The target was the dynein light chain from Sesamum.

Target sequence: MSDYASITSAAQSRGKQVDVKLVEMKRDMMDDAINIAVDALSMFSVHQDVAEYMKKMFDKKHGAPWHCIVGHYFGSYVSHEKDSFIYFHVDNTAVLLYKSGVIVRG

Starting nanobody, numbered sequentially along the chain: QVQLQESGGGLVQAGGSLRLSCAASGSIDLSNPMTWYRQAPGKQREWVATMDLEGLTVYASSVEGRFTLSRDNAKNTVYLQMNSLKPEDTAVYYCNLLLGGIHYWGQGTQVTVSS

Predicted structure:
Amino acid sequence: MSDYASITSAAQSRGKQVDVKLVEMKRDMMDDAINIAVDALSMFSVHQDVAEYMKKMFDKKHGAPWHCIVGHYFGSYVSHEKDSFIYFHVDNTAVLLYKSGVIVRG
Amino acid sequence: QVQLQESGGGLVQAGGSLRLSCAASGSIDLSNPMTWYRQAPGKQREWVATMDLEGLTVYASSVEGRFTLSRDNAKNTVYLQMNSLKPEDTAVYYCNLLLGGIHYWGQGTQVTVSS
Repeated sequence: MSDYASITSAAQSRGKQVDVKLVEMKRDMMDDAINIAVDALSMFSVHQDVAEYMKKMFDKKHGAPWHCIVGHYFGSYVSHEKDSFIYFHVDNTAVLLYKSGVIVRG
Repeated sequence: QVQLQESGGGLVQAGGSLRLSCAASGSIDLSNPMTWYRQAPGKQREWVATMDLEGLTVYASSVEGRFTLSRDNAKNTVYLQMNSLKPEDTAVYYCNLLLGGIHYWGQGTQVTVSS
């Protein structure tokens, strides 16, 4: 509760309700994930575009490879690197963001 | 009050280049995301590229490698350098500032790429 109260309060002042469900991530990275998600959801109506934007921003800011799933209903079970996992809701939209794997350039 | 003005659009042949400018006026803090969108007739508005508060740039896959964002803080201006233009890049290009959760839009500049 207290560790992320200021970021959820900032999102609420922008008309968004943020509910962090599970996090294994340092505070500055969690703040990035939430702020970027709130921005992306105001930028795009298609969830795949939200996911693309978030993945690309996190690859640039925090080192590739990141993965992002955005939707209303989904189950998930993933392996992730240390301190590189968050699952949260912005209003009724679920966002899963995590880092896992090796970049494969084809 | 935030006001945005795009310029630099025009007619260009495929393979050519254009540089778009988005000049911001008023008490502007460029530490907020600056985004280019485009909209072709009959299509939904499409994200092109964003520069975040720290100057980090990300691009839509359709333009990555061809388009480059830069900024001049002294002029409160963000630039979109568009190289290797294709007819499918034809659209009205809009710049956008996301400040305090509110989107501020310019009026748009037309880019037309002839084959």

No experiments informed this work; all structures and effects on binding were computational predictions.

The first candidate changed Thr50 to Pro in the binder's CDR2, and predicted affinity fell sharply. Proline kept the contact with target Tyr53 and binder Trp47 gained a hydrogen bond to target Asp49, but binder Leu98 left target Asp39 and binder His103 lost a hydrogen bond to target Ser42. Proline, which lacks a backbone NH, may have distorted the supporting strand.

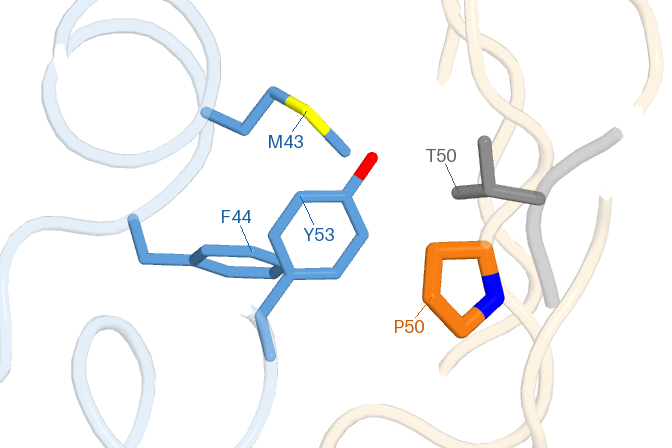
Thr50 to Pro near target Met43, Phe44 and Tyr53, with the old side chain gray, the new one orange and target residues blue. In every panel, a dashed line is a polar contact in that particular model; the description keeps to bonds found in a majority of the models.

Combining Tyr59 to Trp in CDR2 with Leu98 to Asp and Gly100 to Met in CDR3 gave a candidate far inferior by the score. It could not be placed reliably on the target. Binder Tyr59 had made a backbone hydrogen bond to target Lys56, while position 100 had no stable contact. Putting Asp98 beside target Asp39 may have caused repulsion, although no mutation was isolated.

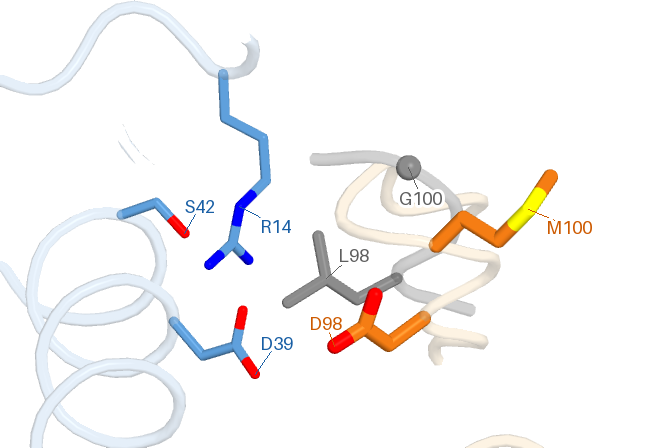
Leu98 to Asp and Gly100 to Met near target Arg14, Asp39 and Ser42.

With Thr50 to Ser, Leu56 to Pro and Thr57 to Met, all in CDR2, the modelled interaction became much weaker. The original residues had met target Tyr53, Lys60 and Lys61, and no dependable binding mode replaced that arrangement. Lost nonpolar surface or a constrained backbone could have contributed.

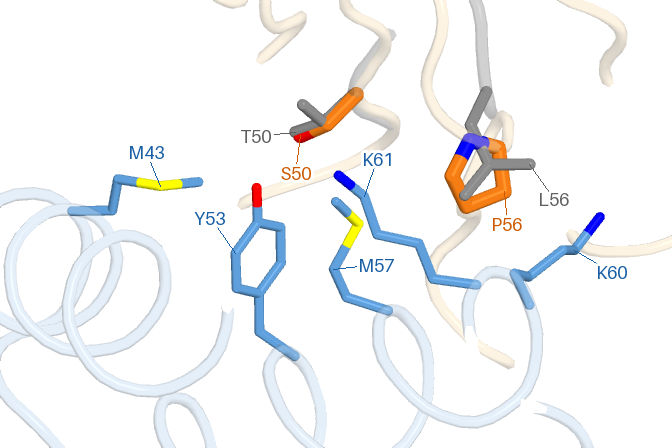
Leu56 to Pro and Thr50 to Ser, overlaid on the earlier pose, near target Met43, Tyr53, Met57, Lys60 and Lys61.

Leu56 to Gln alone underperformed in silico. Leucine had rested against target Lys60 and Lys61, whereas glutamine only grazed Lys60. The long carbon stems of these lysines apparently suited a hydrophobic partner better than a polar amide.

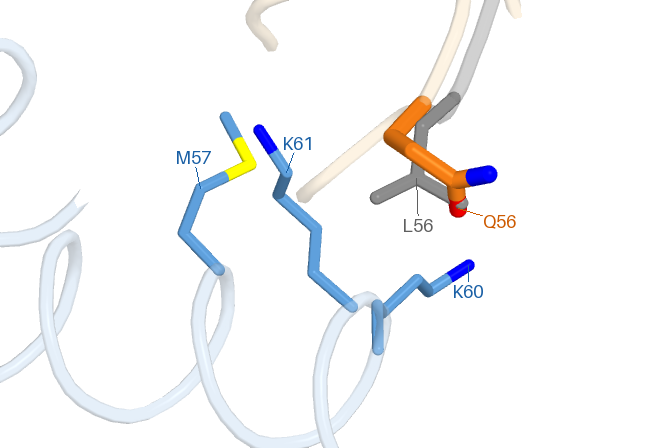
Leu56 to Gln near target Met57, Lys60 and Lys61.

Mutating Val58 to Tyr in CDR2 lowered predicted affinity steeply and left the binder's placement uncertain. Valine had nestled among Tyr53, Lys56, Met57 and Lys60 on a target helix, a space probably too tight for an aromatic ring.

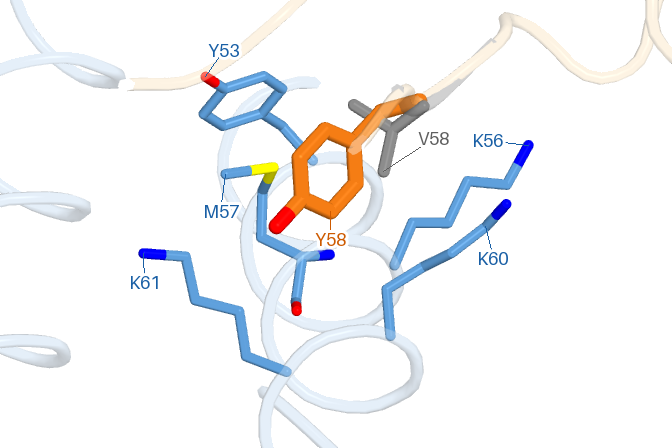
Val58 to Tyr, overlaid on the earlier pose, among target Tyr53, Lys56, Met57, Lys60 and Lys61.

The next candidate carried Asp52 to Asn and Leu56 to Ser in CDR2, with Leu98 to Phe in CDR3, and was markedly inferior by the score. These positions had contacted target Met57, the Lys60 and Lys61 pair, and Asp39, respectively. No reliable complex emerged, so the effects of lost charge, lost hydrophobic surface and added bulk could not be separated.

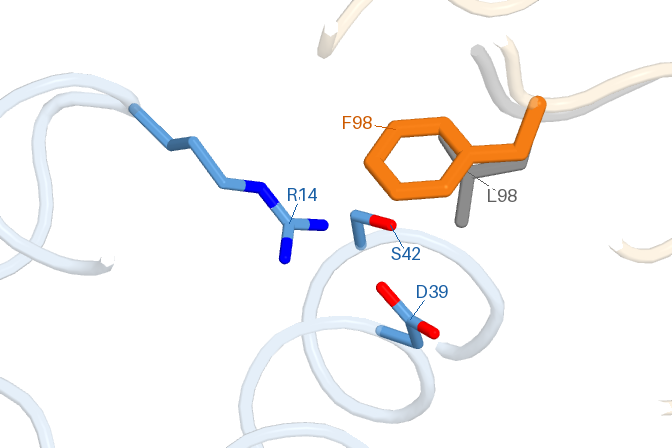
Leu98 to Phe, overlaid on the earlier pose, near target Arg14, Asp39 and Ser42.

When Leu98 was mutated to Ala, the modelled interaction weakened. Alanine did not keep leucine's contact with target Asp39, and the salt bridge from binder Glu54 to target Lys61 also disappeared. Leucine's reach may have helped to seat the binder as a whole.

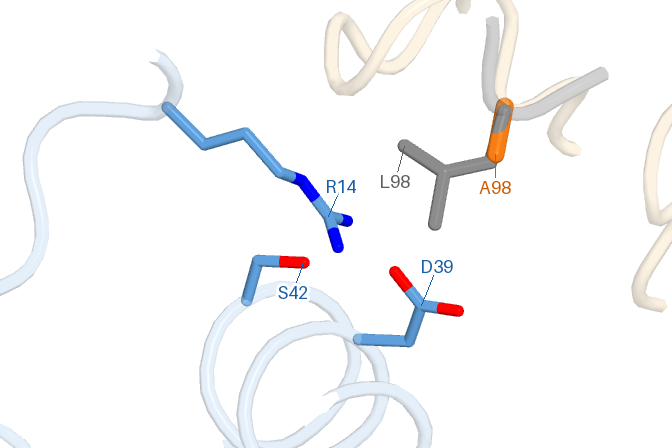
Leu98 to Ala near target Arg14, Asp39 and Ser42.

Leu56 to Ile raised predicted affinity, and this candidate replaced the starting nanobody as the best design so far. Isoleucine retained the contacts with target Lys60 and Lys61 and also reached Met57. Branching closer to the backbone probably improved the fit while preserving the hydrophobic character that glutamine had lacked.

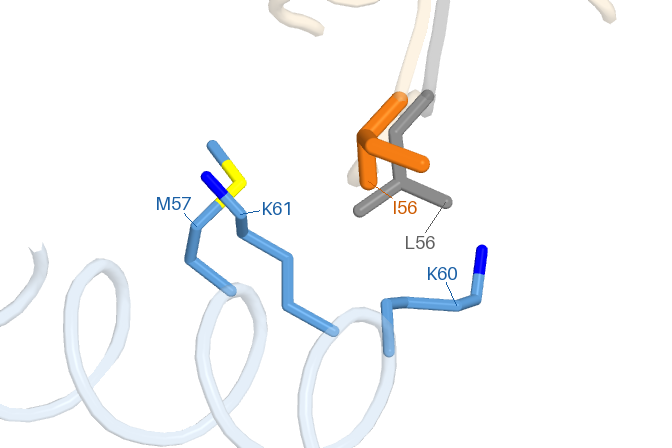
Leu56 to Ile near target Met57, Lys60 and Lys61.

On that background, Pro33 to Ala and Thr35 to Asn in CDR1, with His103 to Asn in CDR3, underperformed badly in silico. The binder shifted: Ala33 met target Met43, Asn35 hydrogen-bonded to the Met43 backbone and touched target Phe44, and Asn103 bonded to target Ser45 in place of histidine's contacts with Ser42 and Met43. Despite further new framework contacts, binder Trp47 and Thr50 lost target Tyr53, and binder Asp52 lost target Met57. Those nonpolar losses plausibly outweighed the gains.

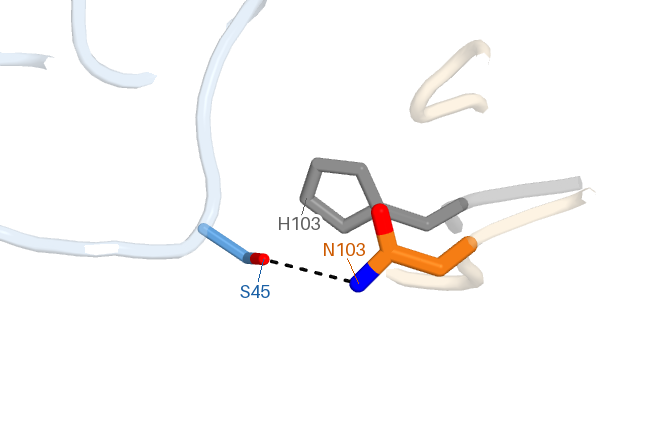
His103 to Asn near target Ser45, with the old binder overlaid on the new pose.

Gly101 to Arg in CDR3 made the modelled interaction much weaker. Glycine had only brushed target Arg14; arginine lay against it, bringing like charges together, while binder His103 lost its close packing with target Ser42. Repulsion or the loss of glycine's backbone freedom could have been responsible.

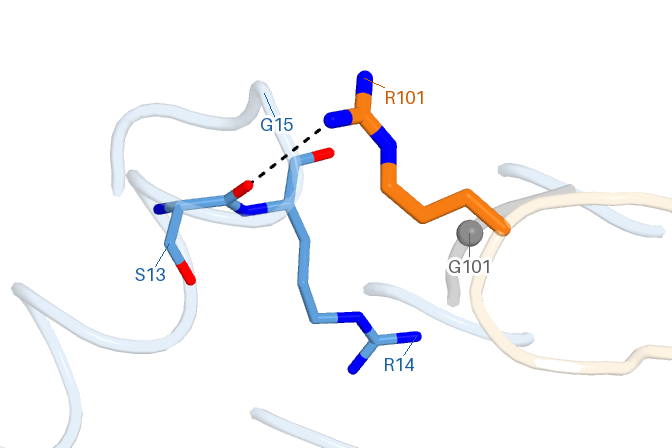
Gly101 to Arg near target Ser13, Arg14 and Gly15.

A candidate with Pro33 to Ile in CDR1, Thr57 to Ile in CDR2 and Gly100 to Ser in CDR3 was superior by the score and became the best design so far. Proline had scarcely reached target Asp39, but Ile33 lay against both Asp39 and Met43. Binder Ile57 preserved the backbone hydrogen bond to target Lys60, and Ser100 formed no lasting contact. Binder Trp47 and Ser61 added contacts with target Glu52, as did binder Thr50 with target Met43. Better coverage of Met43 was a possible explanation, but credit could not be assigned to one mutation.

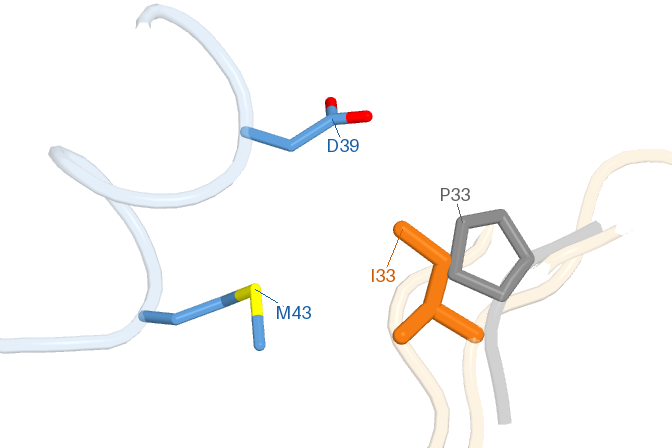
Pro33 to Ile near target Asp39 and Met43.

Adding Gly101 to Phe caused a large fall in predicted affinity, with no trustworthy placement of the binder. Glycine had made no persistent contact in this background. Since charged and uncharged replacements had both fared poorly, the loop probably needed glycine's small size or flexibility.

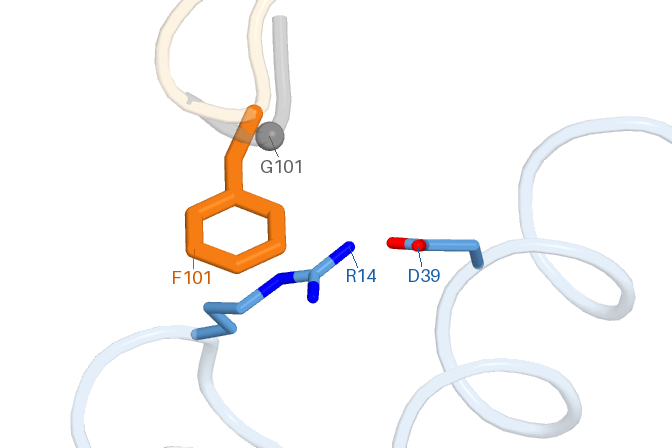
Gly101 to Phe, overlaid on the earlier pose, near target Arg14 and Asp39.

Glu54 to Ser in CDR2 left predicted affinity essentially unchanged, and was not retained. The salt bridge to target Lys61 gave way to a glancing contact, suggesting that this charge pair contributed little, as is common where water competes.

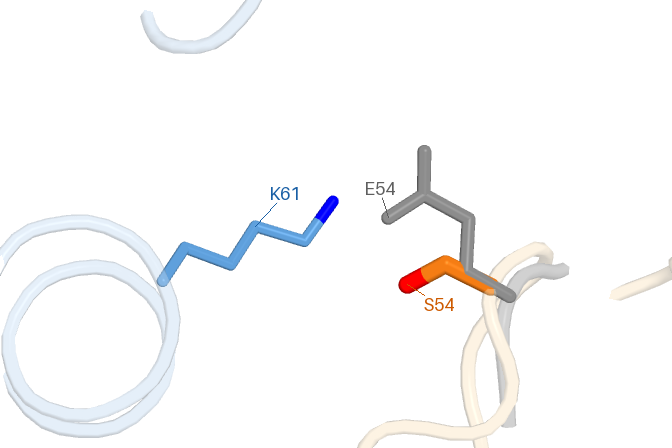
Glu54 to Ser near target Lys61.

Leu30 to Ser in CDR1, paired with His103 to Asn, was comparable by the score and was likewise set aside. Neither residue at position 30 engaged the target consistently. Asn103 kept the hydrogen bond to the backbone of target Ser42 but lost the other bond to Ser42 and the contact with Met43, while binder Leu98 gained contact with Ser42. Asn103 alone therefore seemed unlikely to explain the earlier shifted pose, although the backgrounds differed.

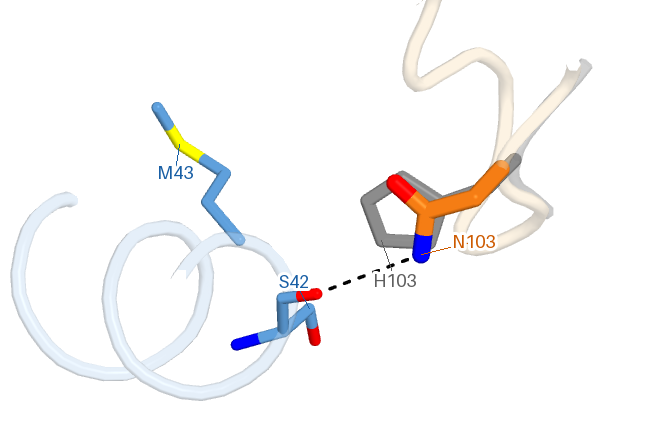
His103 to Asn near target Ser42 and Met43.

Ile33 to Val performed about equally in silico, and isoleucine stayed. The shorter side chain gave up target Asp39 but still met Met43, implying that the Asp39 contact was dispensable at this position.

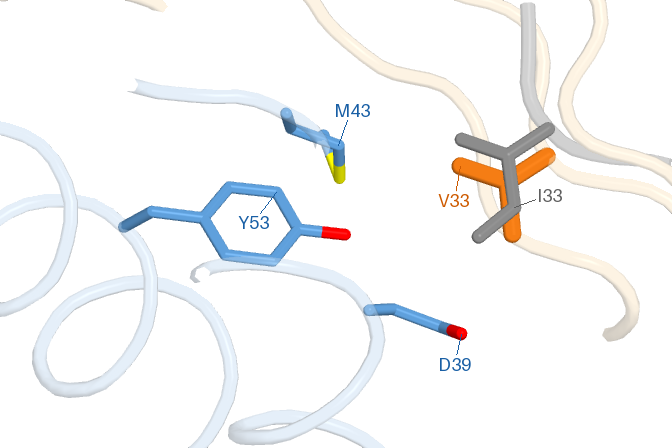
Ile33 to Val near target Asp39, Met43 and Tyr53.

Reverting Ile57 to Thr, together with Val58 to Glu and Leu98 to Tyr, greatly weakened the modelled interaction and yielded no credible binding mode. Threonine had previously supported the same backbone bond to target Lys60. More likely causes were a charge in valine's largely nonpolar site by target Tyr53 and Met57, or a ring where leucine had met target Asp39 and Met43.

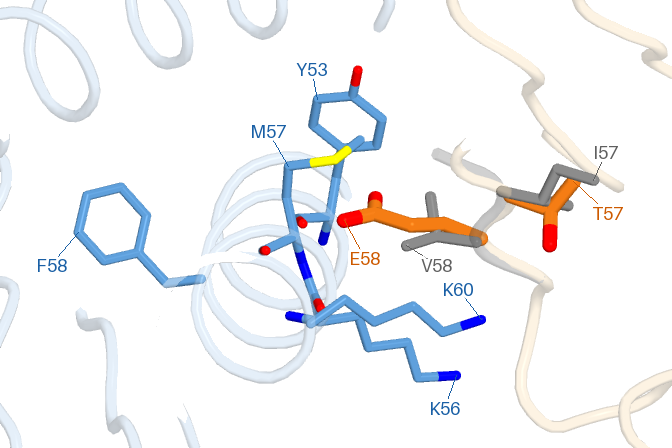
Val58 to Glu and Ile57 to Thr, overlaid on the earlier pose, near target Tyr53, Lys56, Met57, Phe58 and Lys60.

With Thr35 to Trp in CDR1 and Asp52 to Gly in CDR2, predicted affinity rose, and both mutations were kept. Threonine had only skimmed target Met43, whereas tryptophan spanned Asp39, Ala40, Met43, Phe44 and Tyr53. Binder Gly52 relinquished aspartate's contact with target Met57 and its salt bridge to Lys61. In the binder's framework, Gln44 reached the target loop at Ser45 and Val46, and Tyr37 exchanged a hydrogen bond for packing with target Met43, from which binder Ile33 and Thr50 withdrew. The large ring probably filled a hydrophobic patch, though its effect was not separated from that of Gly52.

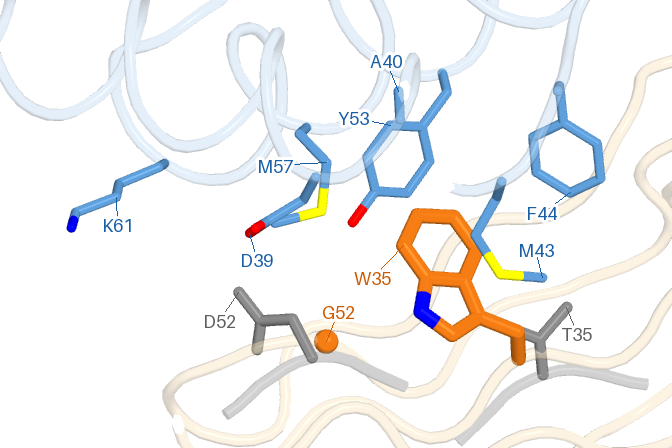
Thr35 to Trp and Asp52 to Gly near target Asp39, Ala40, Met43, Phe44, Tyr53, Met57 and Lys61.

This candidate was the best overall, carrying Ile33, Trp35, Gly52, Ile56, Ile57 and Ser100. It far outperformed the starting nanobody in silico, and its interface was predicted with confidence.

Final sequence: QVQLQESGGGLVQAGGSLRLSCAASGSIDLSNIMWWYRQAPGKQREWVATMGLEGIIVYASSVEGRFTLSRDNAKNTVYLQMNSLKPEDTAVYYCNLLLSGIHYWGQGTQVTVSS

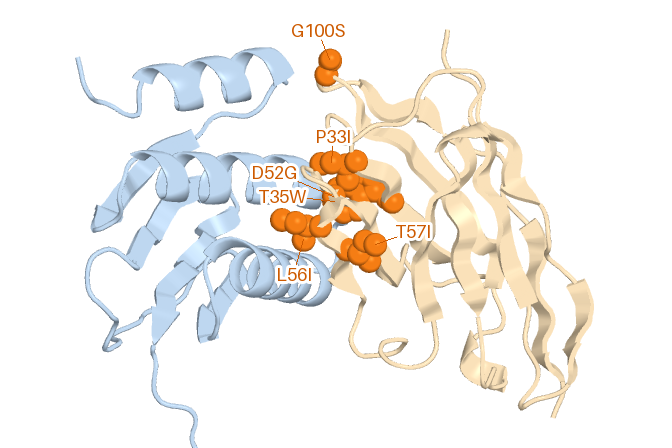
The final complex, with the target pale blue, the binder pale orange and side chains differing from the start shown as orange spheres.

Overall, the predictions favored hydrophobic coverage of two neighboring target helices and the loop between them. Around target Met43, Phe44 and Tyr53, the preferred design placed aromatic side chains at binder positions 35, 37 and 47. Along target Tyr53 to Lys61, the models favored a compact valine at binder position 58 and isoleucine at 56, with backbone hydrogen bonds from binder residues 57 and 59 to target Lys60 and Lys56. Binder Leu98 suited target Asp39, and histidine or asparagine at binder position 103 could bond to target Ser42. Binder Ser61 and Glu64 supplied polar partners for target Glu52 and Lys56, though neither was varied, and salt bridges to target Lys61 appeared expendable. In the binder, the predictions argued against proline at 50, a polar residue at 56, a bulky ring at 58, truncation of Leu98 and large side chains in place of Gly101.